The surface this binder covers is a mostly helical face of an anti-sigma factor antagonist from an Armatimonadota bacterium. Alanines, leucines and isoleucines make up much of the patch, with polar side chains among and around them. The binder is a 63-residue minibinder that lays its first helix across this face.

Target sequence: MSVSENEEIFTTWTSDVQGTNASIVYLCGELDASSAPSFLADVQEVISRHRDIVMDVHLLSYVDSTGVAAILSIRNALREFGKNLYLAGCHGLLTKILNTIHASDDLICFDDADQAIAALRSTDKATSL

Starting binder sequence: MSEEDEKLLERLFVEYVELAVRYFDIPLKAPQMDPEEAKRMLSETYAEMMDAAEKMRRVLEAN

A model of the two together, with the target as the first chain:
Amino acid sequence: MSVSENEEIFTTWTSDVQGTNASIVYLCGELDASSAPSFLADVQEVISRHRDIVMDVHLLSYVDSTGVAAILSIRNALREFGKNLYLAGCHGLLTKILNTIHASDDLICFDDADQAIAALRSTDKATSL
Amino acid sequence: MSEEDEKLLERLFVEYVELAVRYFDIPLKAPQMDPEEAKRMLSETYAEMMDAAEKMRRVLEAN
């Protein structure tokens, strides 16, 4: 029963996006003060790849101000490499917090990951990798 | 809740988020920092976060 009481814990997984210089990080569960440290530890490896990151948040069931702060810190770290953080599937309290702290202008959120991928691919069409 | 209390809560909320961002920036930069400095900065920033959170709690309890 290694994960029985932890079925509601926060998890992430990552995949590279074919035809782009980007990775997608999928978030599932509750992102708050208890899950934020492990979230940051997992994403540090992805940040070290020096790629843009699309963070798909449509499966987040809960996020609070501490969780949003963790997301913003990842954006700050990517900016140091000249890379961007994009979101996909923003909803509910995440959208409200981002508006309240005036981060919505700097943090693009696509309706879903497919739209984010399509937009990234259209900017890379001239030079296929 | 009064309009004054709503604006105060919003300001405290923004302050809390800004402090929390500072708090999480530290471990993302820690490999390049003096470990004792990183530990001190984490402790100081956490205390500021808890102070902001307590102020928000007091406003909510007063209403």
């Amino acid at each position: 029963m290694s994960v029985s009481e932890n079925e509601e814990i926060f998890t992430t997984w990552t995949s590279d996006v074919q035809g782009t210089n980007a990775s997608i990080v999928y978030l599932c569960g509750e992102l708050d003060a208890s899950s934020a440290p492990s979230f940051l530890a997992d994403v540090q490896e992805v940040i070290s790849r020096h790629r843009d990151i699309v963070m798909d948040v449509h499966l987040l069931s809960y996020v609070d101000s501490t969780g949003v702060a963790a997301i913003l810190s990842i954006r700050n770290a990517l900016r140091e490499f000249g890379k961007n953080l994009y979101l996909a599937g923003c909803h509910g309290l995440l959208t409200k917090i981002l508006n309240t702290i005036h981060a919505s202008d700097d943090l693009i959120c696509f309706d879903d990951a497919d739209q984010a991928i399509a937009a990234l691919r259209s900017t890379d069409k001239a030079t296929s990798l | 809740m009064s309009e004054e209390d709503e604006k105060l809560l919003e300001r405290l909320f923004v302050e809390y988020v800004e402090l929390a961002v500072r708090y999480f920036d530290i471990p993302l930069k820690a490999p390049q920092m003096d470990p004792e400095e990183a530990k001190r900065m984490l402790s100081e920033t956490y205390a500021e976060m808890m102070d902001a959170a307590e102020k928000m709690r007091r406003v909510l309890e007063a209403n």

Nothing here has been assayed: the structures and all effects on binding are computed predictions. Each mutant is compared with the parent sequence, meaning the best design up to that point. Mutations are always in the binder.

Phe24Gly removes an aromatic ring that rests against Ala36, Leu40, Thr66, Ala69 and Ala70 of the target. Predicted affinity falls far below that of the parent sequence. The mutant has no reliable bound pose, so there are no new contacts to inspect. Presumably glycine leaves this largely nonpolar patch uncovered, and its flexibility may also weaken the helix.

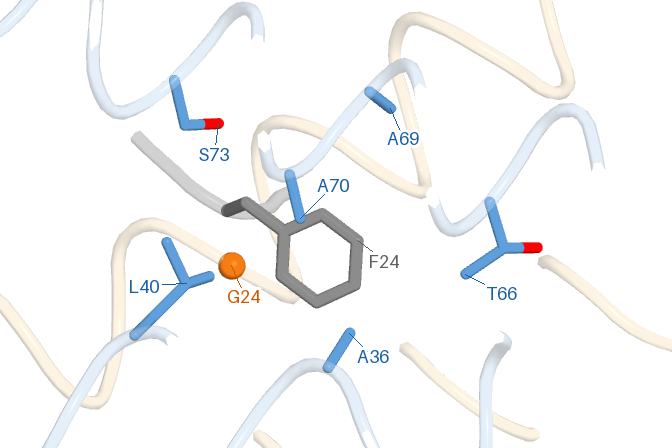
Phe24Gly, with the old side chain in gray, the new residue in orange, and target residues including Ala36, Leu40 and Ala70 in blue. The close-ups each come from a single predicted structure, whose polar contacts are dashed; the text goes by what most predictions agree on, which may be fewer bonds.

Val21Phe enlarges a residue that packs against the target's Ala69 and Leu72 and has a backbone hydrogen bond with its Ser73. The prediction is that this may make the binder far less potent. No convincing complex emerges, probably because a phenyl ring needs more room than is available so close to the target helix.

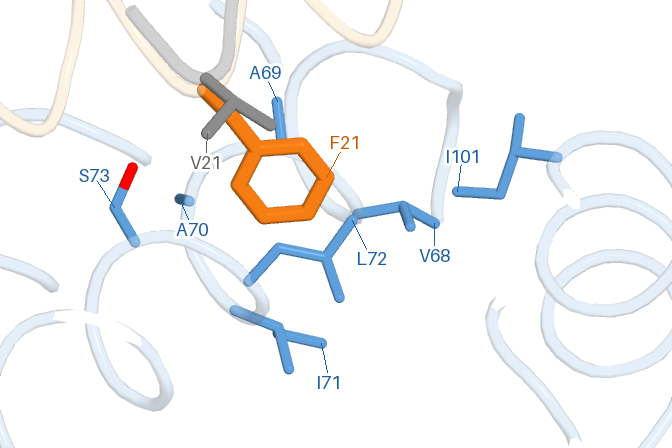
Val21Phe laid onto the parent's pose, near target Ala69, Leu72 and Ser73.

Val21Lys + Asp25Asn changes the same valine along with an aspartate that hydrogen-bonds to target Ser73 and Asn76. The pair is expected to strongly disfavor complex formation, and the binder's placement becomes uncertain. Burying a lysine charge against target Ala69 and Leu72 is a plausible cost, though the effects of the two mutations can't be separated.

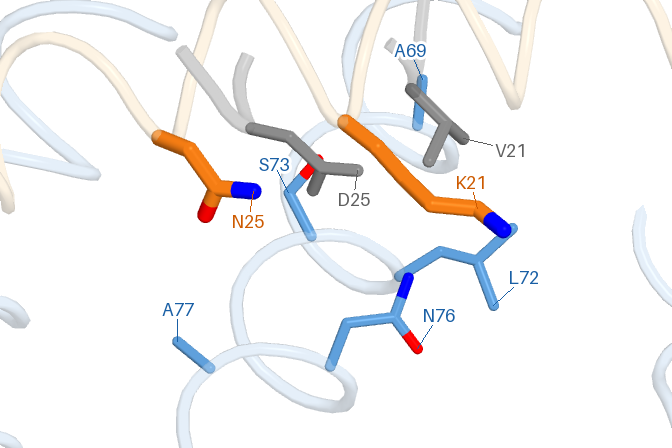
Val21Lys + Asp25Asn beside target Ala69, Leu72, Ser73 and Asn76.

Val17Leu adds one carbon to a side chain that touches target Ile101. Computed affinity declines steeply, and no dependable binding geometry is found. Leucine is hydrophobic too, but it reaches farther and branches at a different atom, so this site may be sensitive to shape.

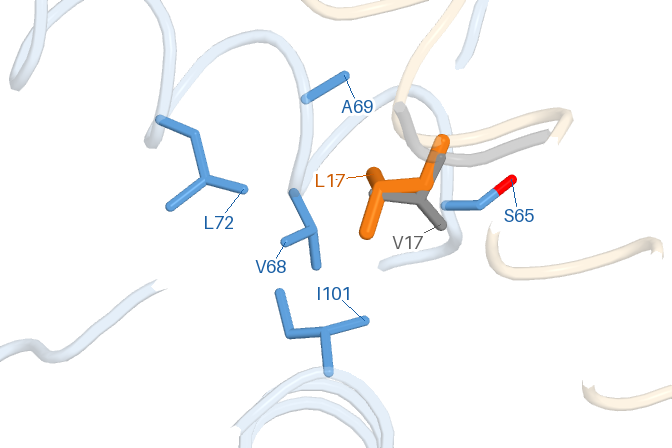
Val17Leu with target Ala69, Leu72 and Ile101.

Leu28Ile swaps in an isomer where the leucine meets target Leu40, Gln44 and Ser73. As modelled, this may leave the binder less potent than the parent sequence. The isoleucine keeps Ser73 and picks up target Ala77, but loses Leu40 and Gln44. Moving the branch toward the backbone seems to trade a substantial hydrophobic partner for a small one.

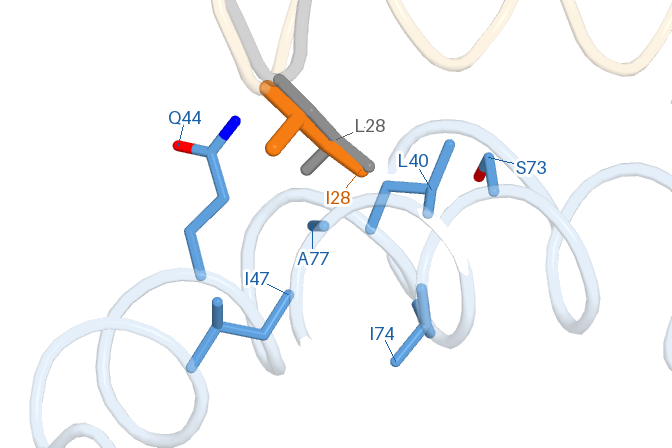
Leu28Ile among target Leu40, Gln44, Ser73 and Ala77.

Tyr16Leu replaces a tyrosine that lies against target Ser65 and hydrogen-bonds to target Thr66. This is predicted to disfavor complex formation. The mutant can't be placed with confidence, but leucine has neither the flat ring nor the hydroxyl, and either loss could matter.

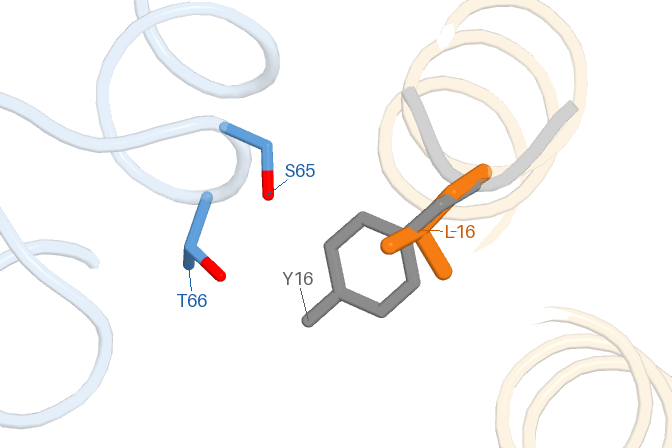
Tyr16Leu next to target Ser65 and Thr66.

Val21Ala trims the valine that sits on target Ala69 and Leu72. Predicted affinity drops sharply, and the complex is poorly defined. Alanine is an excellent helix former, so lost packing is a likelier cause than a damaged helix. Taken with Val21Phe, this suggests a site with a narrow size tolerance.

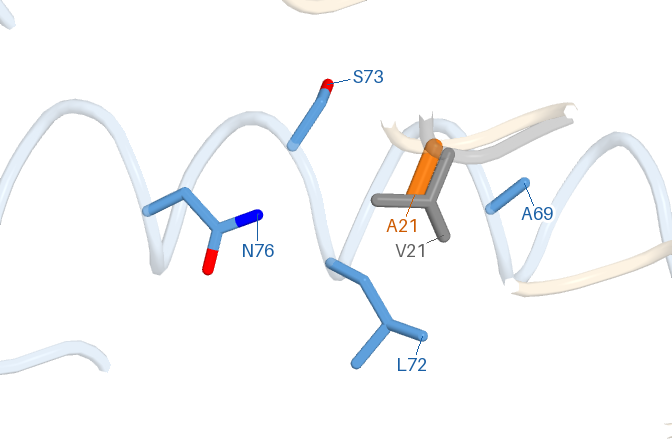
Val21Ala facing target Ala69, Leu72 and Ser73.

Phe24Ala + Leu28Ile alters two residues that share target Leu40, with the ring also covering the nearby alanines and the leucine reaching target Gln44 and Ser73. Together they may render the binder much less potent, according to the calculation. No trustworthy pose results. Leu28Ile is already unfavorable alone, and removing the ring probably compounds the loss.

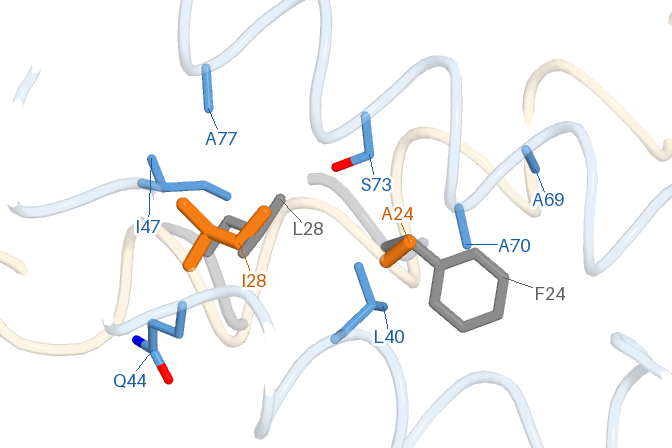
Phe24Ala + Leu28Ile with target Leu40, Gln44, Ala69, Ala70 and Ser73.

Phe24His puts a smaller, more polar ring in place of the one covering target Ala36, Leu40, Thr66, Ala69 and Ala70. Complex formation is computed to be heavily disfavored, with no clear docking arrangement. Being aromatic is apparently not enough, perhaps because histidine's nitrogens would give up water and find few partners here.

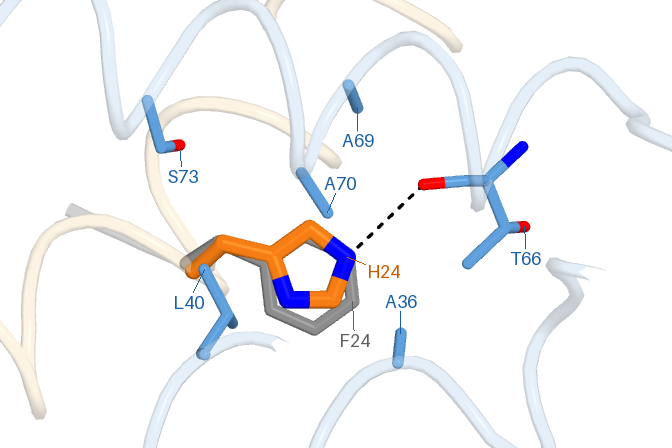
Phe24His over target Ala36, Leu40, Thr66, Ala69 and Ala70.

Val21Asn introduces an amide where the valine contacts target Ala69 and Leu72. Modelled affinity shows a large decline, and the binding mode is unresolved. Asparagine is fairly close to valine in size, so the site seems to need nonpolar character as well as the right volume.

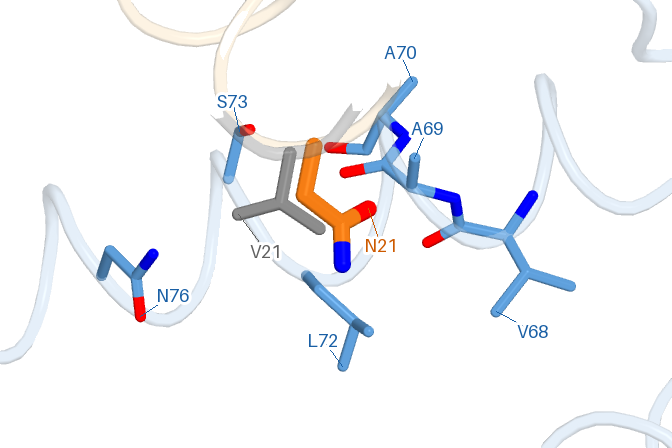
Val21Asn superimposed on the parent's pose, near target Ala69, Leu72 and Ser73.

Phe24Tyr adds a hydroxyl to the ring lying on target Ala36, Leu40, Thr66, Ala69 and Ala70. The prediction is a more potent binder, and this mutant becomes the parent sequence. Tyrosine touches the same residues, so the contacts don't explain the gain. It does preserve the six-membered ring that glycine, alanine and histidine lack.

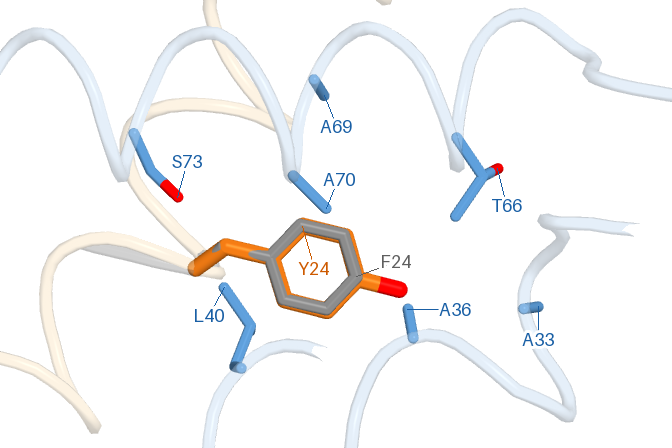
Phe24Tyr with target Ala33, Ala36, Leu40, Thr66, Ala69 and Ala70.

Tyr24Lys + Asp25Lys replaces that tyrosine on its alanine-rich patch, together with the aspartate, which in this parent hydrogen-bonds to target Asn76. The pair is predicted to strongly disfavor the complex, and the binder has no settled position. Exchanging a ring for a charge on a nonpolar surface is probably costly, although the charge reversal at position 25 may contribute.

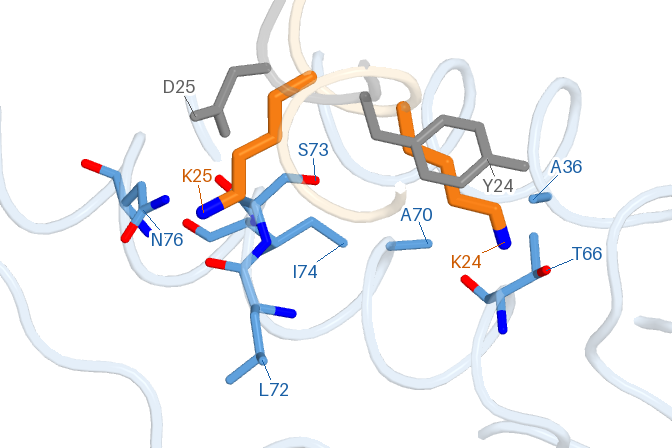
Tyr24Lys + Asp25Lys laid onto the parent's pose, beside target Ala36, Ala70, Ser73 and Asn76.

Lys29Glu reverses the charge of a residue that forms a salt bridge with target Glu80. Predicted affinity declines from the parent sequence. The new glutamate finds no lasting partner, and the backbone hydrogen bond between binder Leu28 and target Gln44 also disappears. The simplest reading is that an attraction has been lost and possibly replaced by repulsion.

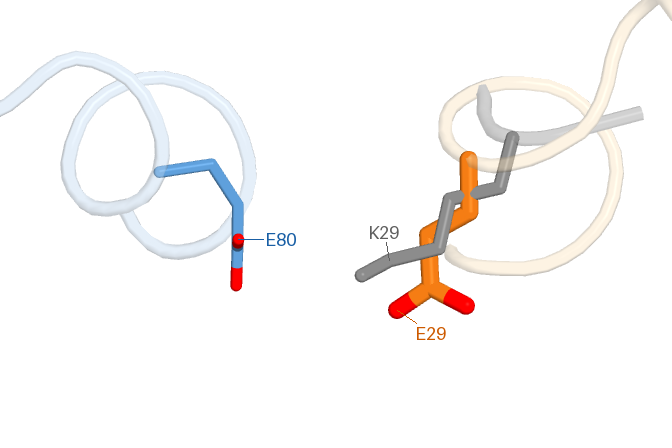
Lys29Glu opposite target Glu80.

Ala20Val enlarges a residue that only grazes target Ala69. In the model, this may make the binder far less potent. The valine does pack against target Thr66 and Ala69, but binder Leu28 loses its backbone hydrogen bond with target Gln44. The added bulk may wedge the helix out of position, a reminder that new contacts can come at the expense of overall fit.

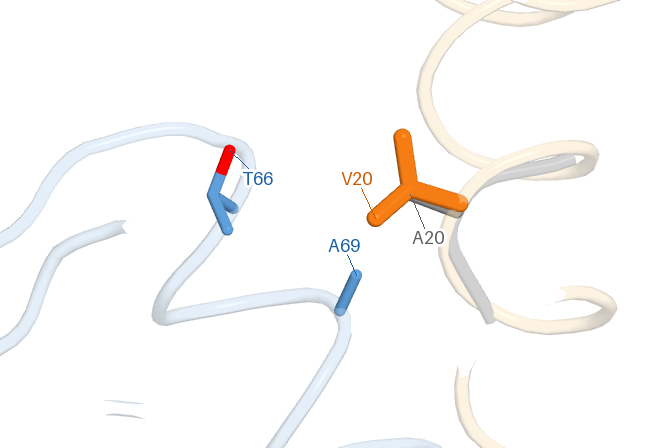
Ala20Val against target Thr66 and Ala69.

Val14Ile + Tyr16Phe extends a valine that touches target Ile101 and removes the hydroxyl from a tyrosine that, in this parent, simply rests on target Ser65. The pair is expected to favor complex formation, and both mutations join Phe24Tyr in the parent sequence. Ile14 stays on target Ile101, while Phe16 packs against target Thr66 as well as Ser65. Neither mutation can be credited alone, but alongside Tyr16Leu the result suggests that the ring matters more than the hydroxyl at position 16.

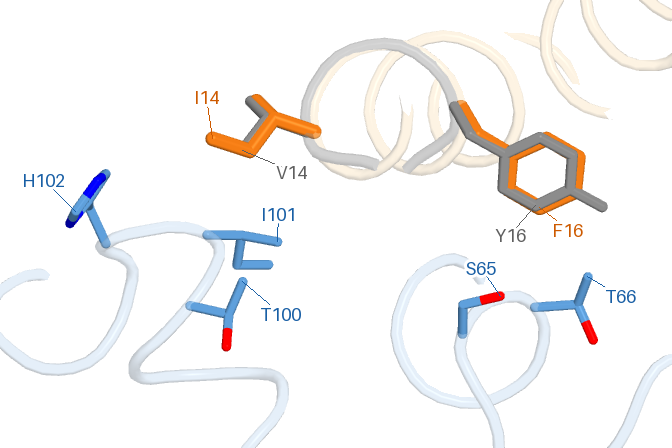
Val14Ile + Tyr16Phe with target Ser65, Thr66, Thr100, Ile101 and His102.

Val17Asn + Asp25Asn places amides where the valine meets target Ile101 and the aspartate hydrogen-bonds to target Asn76. Computed affinity falls a long way, and no credible pose is obtained. Losing the hydrophobic contact at position 17 is a reasonable suspect, but Asp25Asn is not examined alone, so its share is unknown.

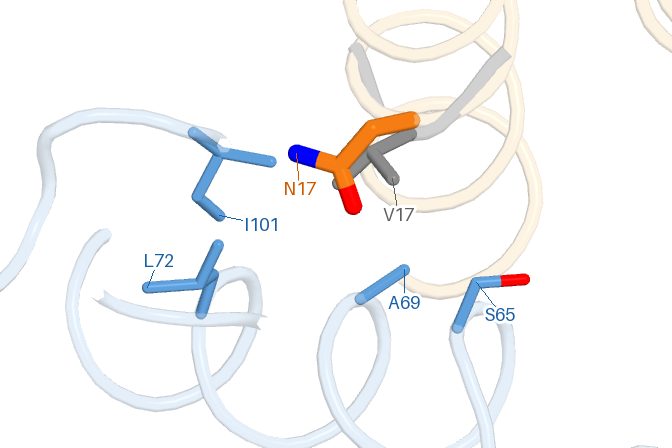
Val17Asn overlaid on the parent's pose, near target Ser65, Ala69, Leu72 and Ile101.

Phe13Leu replaces a ring that spans target Ser65, Ile97, Thr100 and Ile101. The modelled binder may be less potent as a result. Leucine retains only Thr100 and Ile101. Elsewhere, binder Val17 gains contact with target Ala69, while binder Phe16 and Leu28 lose target Thr66 and Ile74, respectively. The smaller side chain apparently can't bridge the whole site, and the helix may shift in response.

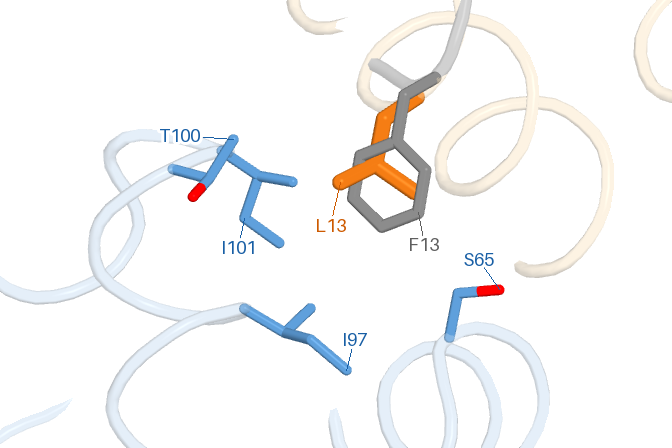
Phe13Leu among target Ser65, Ile97, Thr100 and Ile101.

Pro27Leu changes a proline in the binding helix that just brushes target Leu40 and Gln44. This is predicted to favor complex formation, and the mutation is kept. The leucine makes only glancing contact with Leu40, while binder Val21 and Leu28 stop packing against target Ser73 and Ile74, respectively, so the contacts don't account for the improvement. The helix itself may benefit, since leucine supplies the backbone NH that proline lacks.

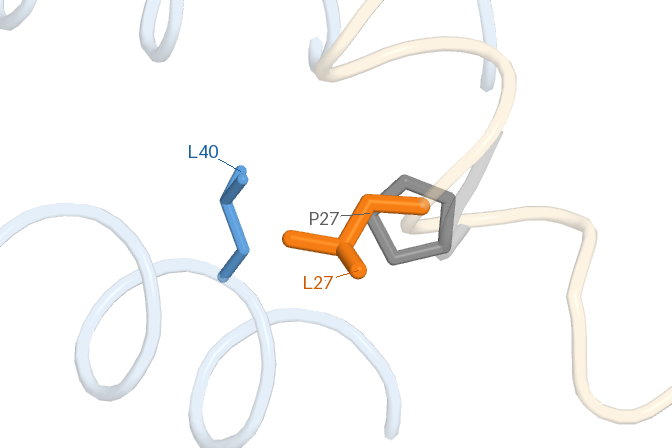
Pro27Leu beside target Leu40.

The best design overall is therefore Val14Ile + Tyr16Phe + Phe24Tyr + Pro27Leu. It is predicted to bind far better than the starting design, and its interface is modelled with confidence.

Final binder sequence: MSEEDEKLLERLFIEFVELAVRYYDILLKAPQMDPEEAKRMLSETYAEMMDAAEKMRRVLEAN

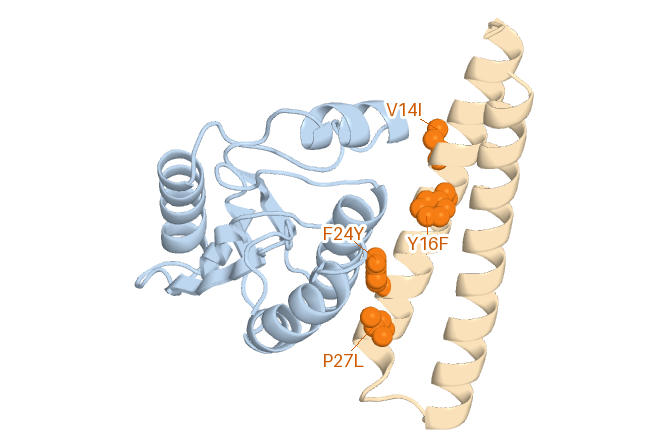
The whole final complex, with the target in pale blue, the binder in pale orange, and side chains that differ from the start as orange spheres.

What the predictions favor against this target is a helix with a closely fitted hydrophobic face. Large rings suit three binder positions: phenylalanine at 13 to reach from target Ser65 to Ile97, Thr100 and Ile101, an aromatic at 16 over target Ser65 and Thr66, and tyrosine, ahead of phenylalanine, at 24 on the patch around target Leu40 and Ala70. Between them the preference is for compact nonpolar residues, with valine at 17 against target Ile101, alanine at 20, and valine at 21 against target Ala69 and Leu72.

Around that core, the favored design has isoleucine at 14 on target Ile101, leucine in place of proline at 27, leucine at 28 to reach target Leu40 and Gln44, and a positive charge at 29 for target Glu80. Aspartate at 25 is reasonable to keep for its hydrogen bond to target Asn76, although its individual importance is unresolved. The predictions argue against extra bulk at 17, 20 or 21, smaller side chains at 13, 21 or 24, leucine at 16, isoleucine at 28, strongly polar or charged residues in the hydrophobic center, and an acid facing target Glu80.